Side-chain swaps in a minibinder against the flagellar secretion chaperone FliS

The binder covered a broad, mostly helical surface of FliS from Glutamicibacter, where leucines, alanines and aromatic rings lay among polar side chains and adjoining loops. It was a 72-residue chain that met this surface with three helices.

Target sequence: MNTAQKLAQLNREAILSASPATLLTMLYDRLLVDLNRARQAQQNGDWQEASENLVHAQAIITELDASLIDGQWDGSQGLRSLYAFLAQLLIDANIKRDAQQVAQAINLLEPLRTAWHEAAAAPAGSTERTIGEHLG

Starting binder: SESEAEEPRREIIEIFRESGGPNNEPAVEFLLSIVSAGSSSEERVERLRRLFEAMEGGVEEKREALLRLILD

Backbone model:
């Protein structure tokens, strides 16, 4: 097994063993990779490459929406609404060959992706400082 | 300050007004809560961590489908 194959196998094993939280951050990372590739392809007139990346991004959004469980969290309606909006936006961007609509999707998703990485890195119980006891 | 969040908030509102349909309010409110200038970063992170926790079961149920998308 050469070095490239070993690295690919280690990356695959890490992805397959990811916690649900880490998996979610990986999905958002891949979603933004797809969208950035699609925007670049549209700017270059590479319409087939753009469509392939947009279709893959749409598949990610579909599965993220399908992974939501109603009633688990009060904000899930907002996230479902966002996914529905993004799904339509990307369909329109692909049909109209409109790189600005892809950029809009990126702009909506970037702050969310950043937030997921911050939450995934935060220790549990972050609402309380646990090292500040009365000893002052 | 207020100006740190002003541009992202304005961008979100404008995108939804240009392209959105009548059921966009929950999406707008959700995204604005993510970028809100009035929230401390600790409060924002804690809300998101609770969202993660709420989503973990559904993500686990769909794990195989989600993994295929990451690996494709």
């Amino acid at each position: 097994m050469n070095t490239a194959q070993k690295l690919a196998q280690l990356n695959r094993e890490a992805i397959l063993s990811a916690s649900p939280a880490t998996l979610l951050t990986m999905l958002y990372d891949r979603l933004l990779v797809d969208l950035n590739r699609a925007r670049q392809a549209q700017q270059n007139g590479d319409w087939q490459e753009a469509s392939e990346n947009l279709v893959h991004a749409q598949a990610i959004i579909t599965e993220l929406d399908a992974s939501l469980i109603d009633g688990q969290w009060d904000g899930s309606q907002g996230l479902r609404s966002l996914y529905a909006f993004l799904a339509q936006l990307l369909i329109d961007a692909n049909i109209k060959r409109d790189a600005q609509q892809v950029a809009q999707a990126i702009n909506l998703l970037e702050p969310l992706r950043t937030a997921w990485h911050e939450a995934a890195a935060a220790p549990a119980g972050s609402t309380e400082r646990t090292i500040g006891e009365h000893l002052g | 300050s207020e100006s740190e969040a002003e541009e992202p908030r304005r961008e979100i509102i404008e995108i939804f007004r240009e392209s959105g349909g009548p059921n966009n309010e929950p999406a707008v409110e959700f995204l604005l809560s993510i970028v809100s200038a009035g929230s401390s970063s600790e409060e924002r992170v804690e809300r998101l961590r609770r969202l993660f926790e709420a989503m973990e079961g559904g993500v686990e149920e769909k794990r195989e489908a989600l993994l295929r998308l990451i690996l494709d």

All structures and binding effects described here were computed, and would need confirming by experiment. Each mutant carried one or two swaps in the binder and was compared with the parent, the best design up to that point. A swap was carried forward only when its mutant became the parent.

With A27G and E60K, predicted binding weakened. In helix 2, the binder's A27 had rested against target S81 and L82, whereas glycine kept only a backbone hydrogen bond to S81. In helix 3, K60 leaned on target P20, which the glutamate had only grazed. Losing a packed methyl group and loosening a helix were plausible costs, but neither swap was tested alone.

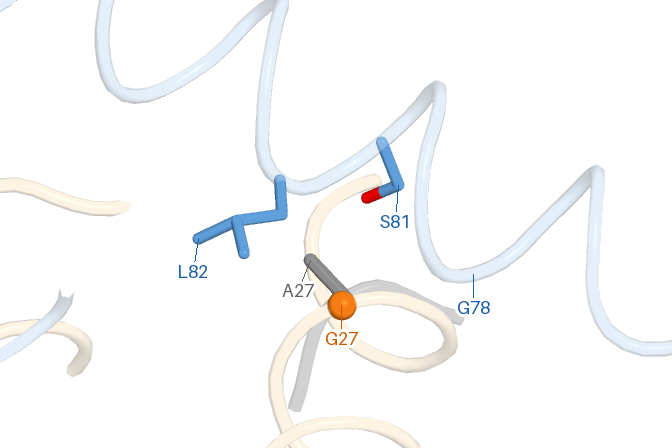
A27G beside target G78, S81 and L82, with the old side chain in gray, the new one in orange and the target's residues in blue. Throughout, dashed lines are the polar contacts of just the one model drawn; the description keeps to bonds found in a majority of the models.

Binding with E18S and K62Y was predicted to hold. The short serine gave up the hydrogen bond from binder E18 to target Q104, while Y62 lay against target A66 and S67 as the lysine had. That hydrogen bond appeared dispensable, at least in this pairing.

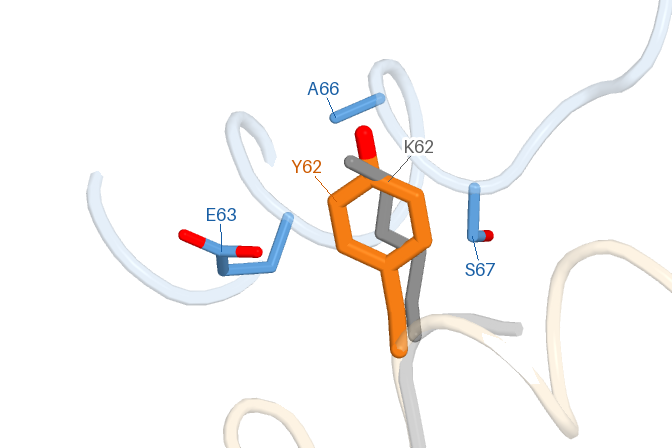
K62Y beside target E63, A66 and S67.

In our computational screen, R49Y was predicted to leave binding unchanged. Arginine and tyrosine alike only skimmed target A119 and P123 from helix 3, so the ring probably found too little surface to make a difference.

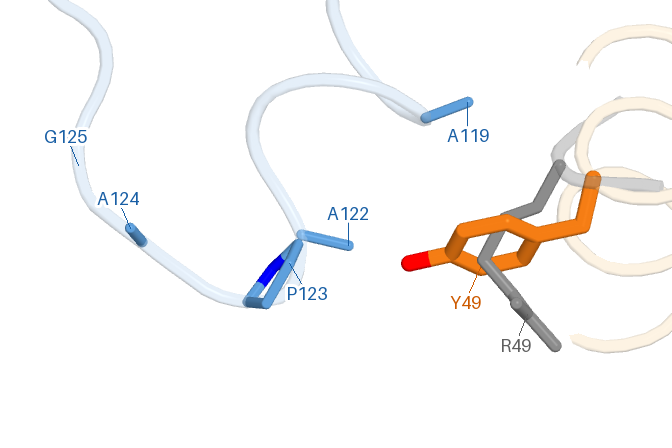
R49Y near target A119 and the loop from A122 to G125.

For predicted binding to the target, the pair P26V and I34R was harmful. The binder's P26 had touched target Q77 and its I34 had packed against target L112, but neither replacement kept a steady contact. The binder shifted, and its A27 left target S81 and L82. A charged arginine facing leucine was a likely mismatch, although the loss of proline could also have contributed.

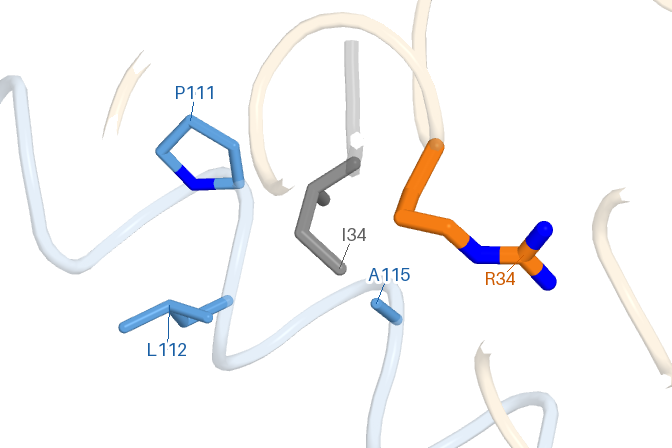
I34R beside target P111, L112 and A115.

With A54L, modelled binding held steady. Both alanine and leucine lay against target W73, and the larger side chain reached no new partner, which suggested that extra bulk here had little to bury.

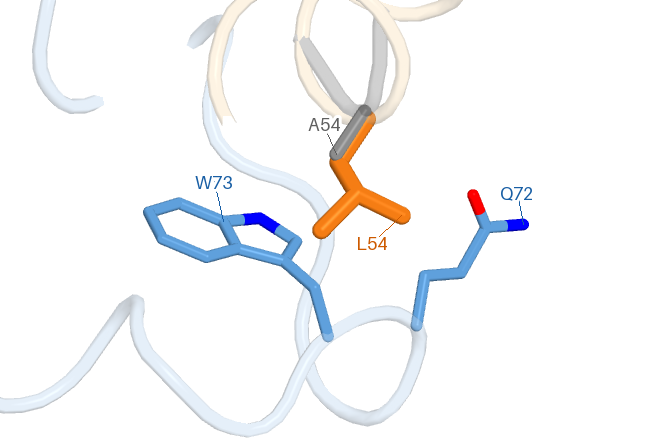
A54L beside target Q72 and W73.

Binding with F52I and A65V was predicted to improve, and this mutant became the parent. In helix 3, the binder's F52 had contacted target A21, L24, W116, A119 and A120, of which isoleucine retained A21, W116 and A120. V65 packed against target E63, which alanine had hardly reached. A more compact residue may have fitted better beside W116, or valine may have added useful packing, but the two effects could not be separated.

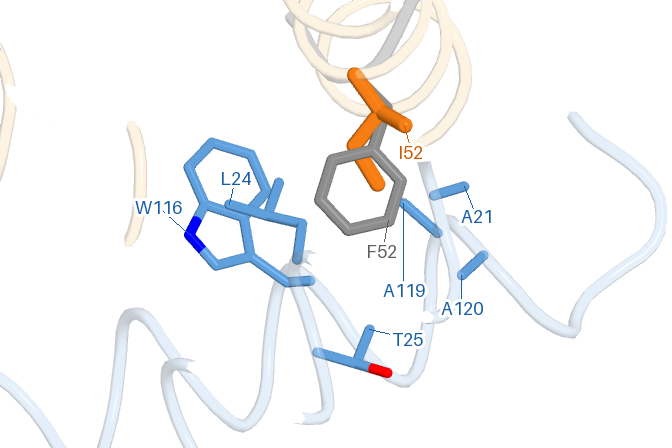
F52I among target A21, L24, T25, W116, A119 and A120.

The combination of G21L and A54D was predicted to leave binding unchanged. Leucine gave a binder loop new contacts with target F85 and Q88, where glycine had made no lasting ones. D54 still lay against target W73. Since this position had now accepted both leucine and a charged residue, it was probably partly exposed to water.

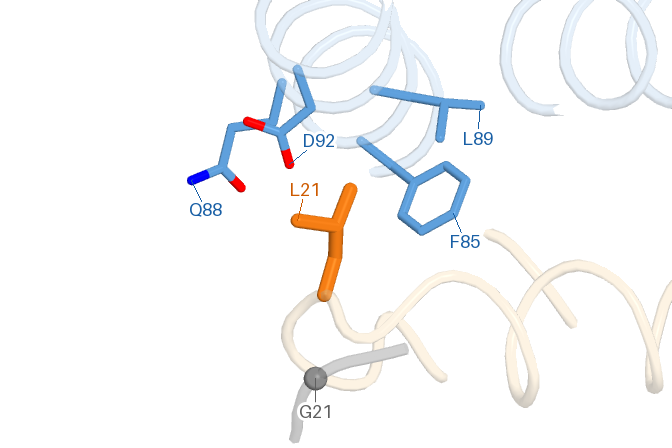
G21L near target F85, Q88, L89 and D92, with the old binder laid onto the new pose.

For binding to the target, L48F was computed to be inconsequential. The binder's leucine had packed against target A115, and the ring extended to W116 as well. Contacts elsewhere were both gained and lost, so the larger hydrophobic residue seemed to be accommodated without net benefit.

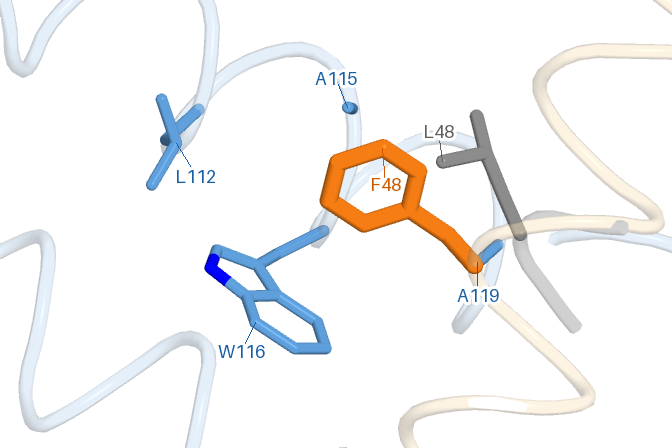
L48F beside target L112, A115, W116 and A119.

With V59L, predicted binding improved, and the mutant replaced the parent. Valine had touched target P20 and L23, whereas leucine packed only against P20. Farther away, binder P26 and A27 gained contacts with target S81, and binder L48 reached target W116, while some other packing was lost. The local contacts did not explain the gain. Leucine favors helices more than valine does, and may have helped helix 3 settle against the target.

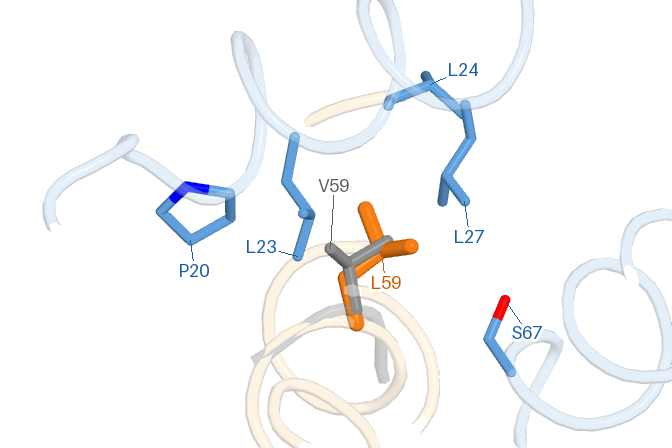
V59L near target P20, L23, L24, L27 and S67.

Binding with E46R was expected to hold. The binder's glutamate had only brushed target T127, and arginine found no steady partner. The charge reversal probably lay too far toward the edge of the interface to matter.

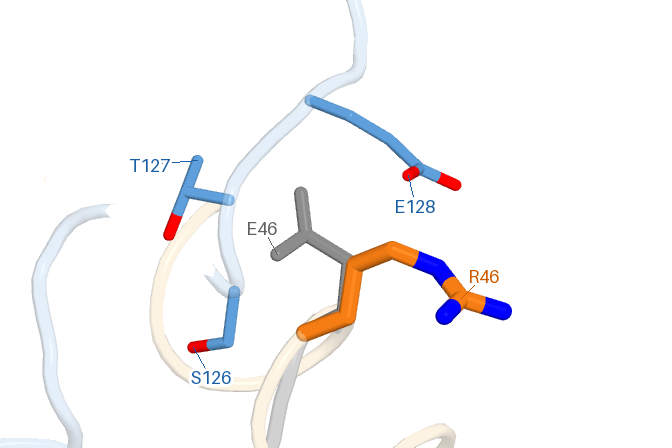
E46R near target S126, T127 and E128.

In the screen, G21L together with E56R was predicted to leave binding unchanged. The binder's L21 again reached target F85 and Q88, again without an overall gain. R56 rested on target P20 as the glutamate had, suggesting that this contact relied on the carbon stem of the side chain more than on its charge.

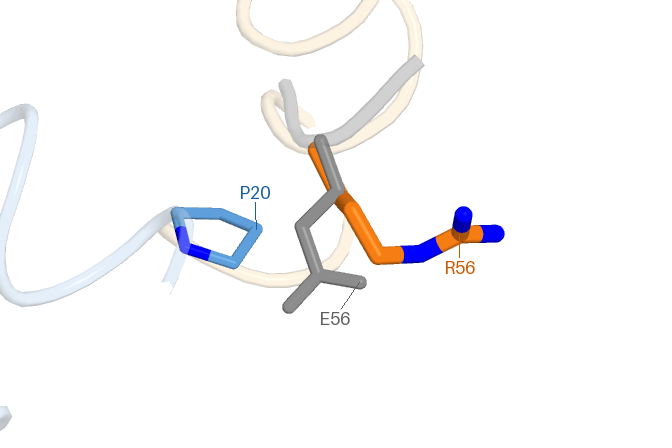
E56R beside target P20.

For modelled binding, combining E46R with L48F made no appreciable difference. The binder's R46 again lacked a stable partner, while F48 added target L112 to the leucine's contacts with A115 and W116. A salt bridge also appeared between binder R47 and target D74, yet two individually neutral swaps remained neutral together.

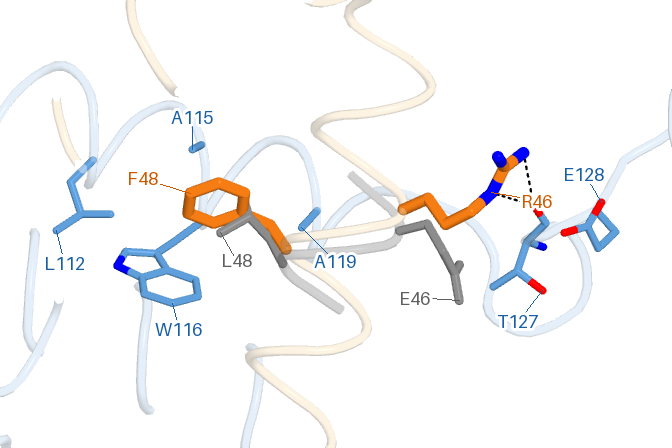
L48F and E46R with target L112, A115, W116, A119, T127 and E128.

With E11D, predicted binding weakened. In helix 1, the binder's E11 had both hydrogen-bonded to and packed against target N107. Aspartate, with the same charge but one methylene fewer, made no steady contact, and binder I15 also lost its packing on target F85, Q104 and L108. The reach of glutamate therefore seemed to help keep this helix seated.

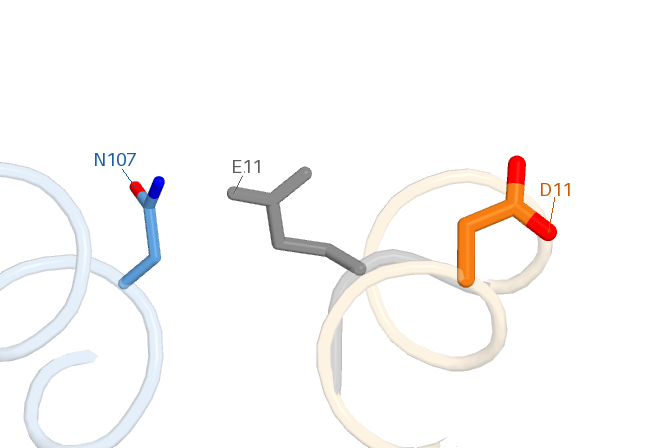
E11D beside target N107.

Binding with V35S and R49A was predicted to worsen. The small, polar serine lost the contact between binder V35 and target P111, and alanine scarcely reached target A119, against which R49 had packed in this parent. Binder E11 also let go of target N107, and binder I12 of target L108. Either swap could have been responsible, since both removed packing surface.

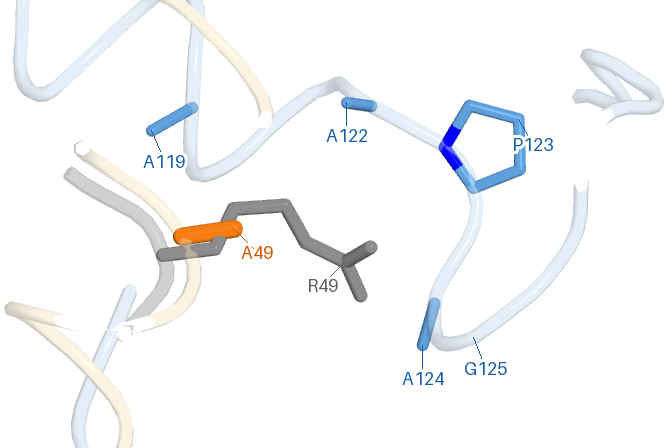
R49A near target A119 and the loop from A122 to G125.

Our screen predicted that L48F with L67G would leave binding unchanged. The binder's F48 again spanned target L112, A115 and W116. Glycine surrendered nearly all of the packing that binder L67 had made on target I15, L16 and L23. Binder R63, however, gained a hydrogen bond to the backbone of target I15 and a contact with L16, which may have compensated.

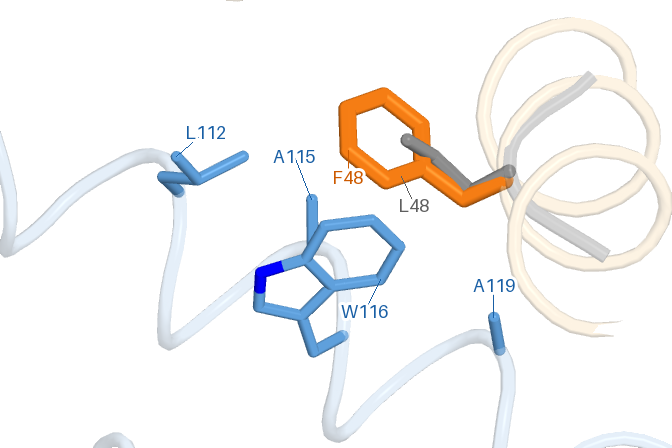
L48F against target L112, A115, W116 and A119.

For predicted binding to the target, G58L was inconsequential. Leucine packed against target S67 and I69, which glycine had barely approached. Meanwhile binder M55 lost target W73 and binder K62 lost target S67, so the new packing may simply have replaced old.

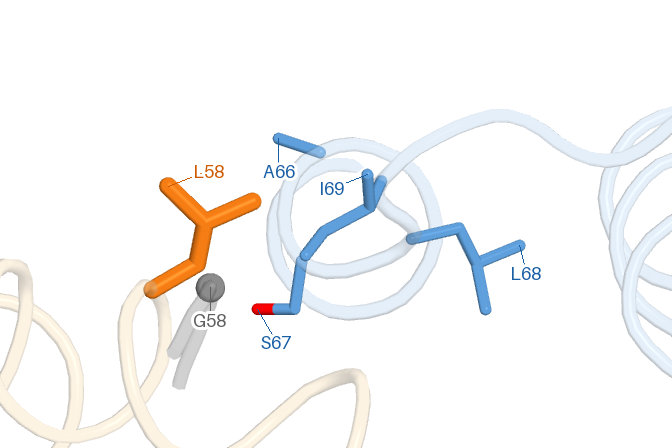
G58L beside target A66, S67, L68 and I69.

With G57W, computed binding weakened. The binder's glycine had only grazed target I69, whereas tryptophan reached target P20, L23, L24, L27 and L64 and hydrogen-bonded to S67. At the same time, binder L51 lost target W73, and binder M55 lost both W73 and W116. The bulky ring apparently gained its site by disturbing existing packing that was worth more.

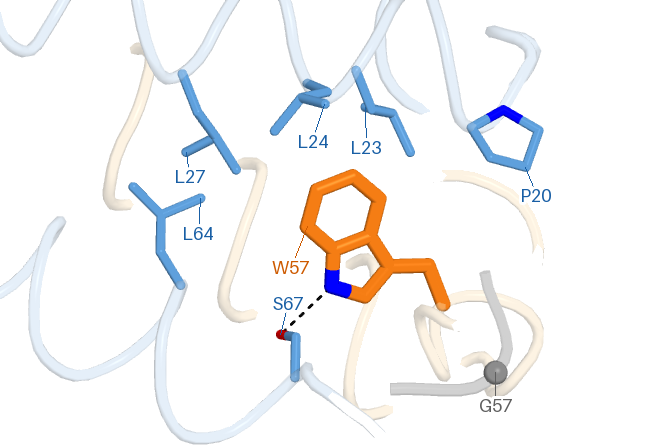
G57W among target P20, L23, L24, L27, L64 and S67, with the old binder laid onto the new pose.

Binding with L66M was predicted to hold. Methionine kept the leucine's contacts with target L23, L27 and E63, as might be expected of a flexible hydrophobic side chain of similar size.

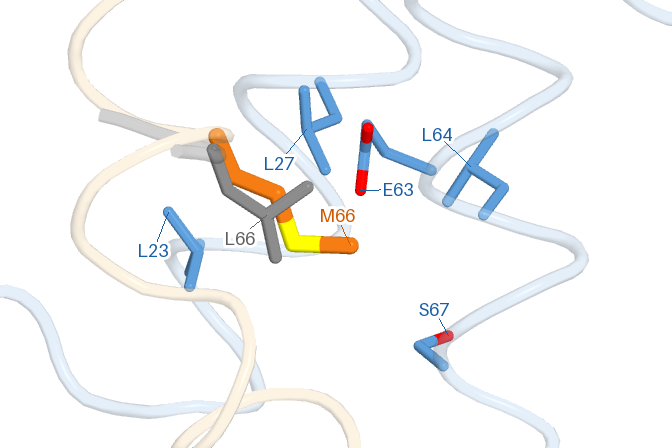
L66M beside target L23, L27, E63, L64 and S67.

The best design overall was thus the V59L mutant, which also carried F52I and A65V. It was predicted to bind better than the starting design, and its interface was modelled with confidence.

Final binder: SESEAEEPRREIIEIFRESGGPNNEPAVEFLLSIVSAGSSSEERVERLRRLIEAMEGGLEEKREVLLRLILD

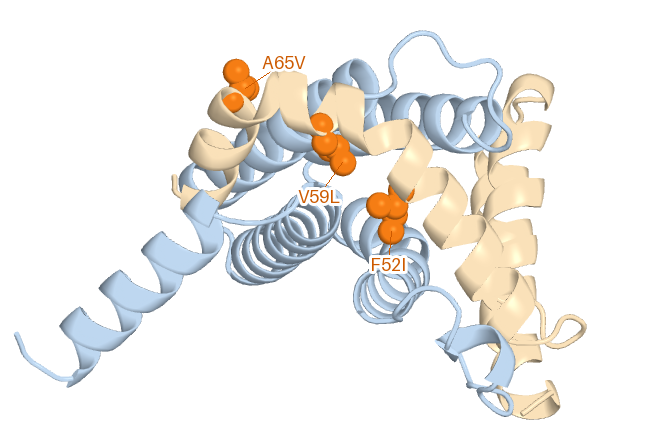
The whole final complex, with the target in pale blue, the binder in pale orange and the side chains that differ from the start as orange spheres.

Taken together, the predictions favored hydrophobic packing along all three binder helices, supported by a few polar contacts. In helix 1, binder I12, I15 and F16 covered target L108, the latter two also touching F85, and position 11 did better with a glutamate long enough to reach target N107. In helix 2, the favored residues were the original P26 and A27 near target S81, I34 against target L112 and V35 against target P111, although each was changed only as part of a pair.

In helix 3, the predictions favored leucine at 59 beside target P20, and isoleucine at 52 together with valine at 65. Binder L51 and M55 packed against target W73 and W116, while the backbone of binder L69 and I70 hydrogen-bonded to target R30, though none of these positions was itself varied. Position 48 accepted leucine or phenylalanine, position 66 leucine or methionine, and positions 46, 54 and 56 tolerated changes of charge.

The predictions argued against shortening E11, placing tryptophan at 57, or putting glycine, polar or charged residues at the packed positions of helix 2. Added contacts alone were a poor guide, and the models favored side chains that left the packing of their neighbors largely intact.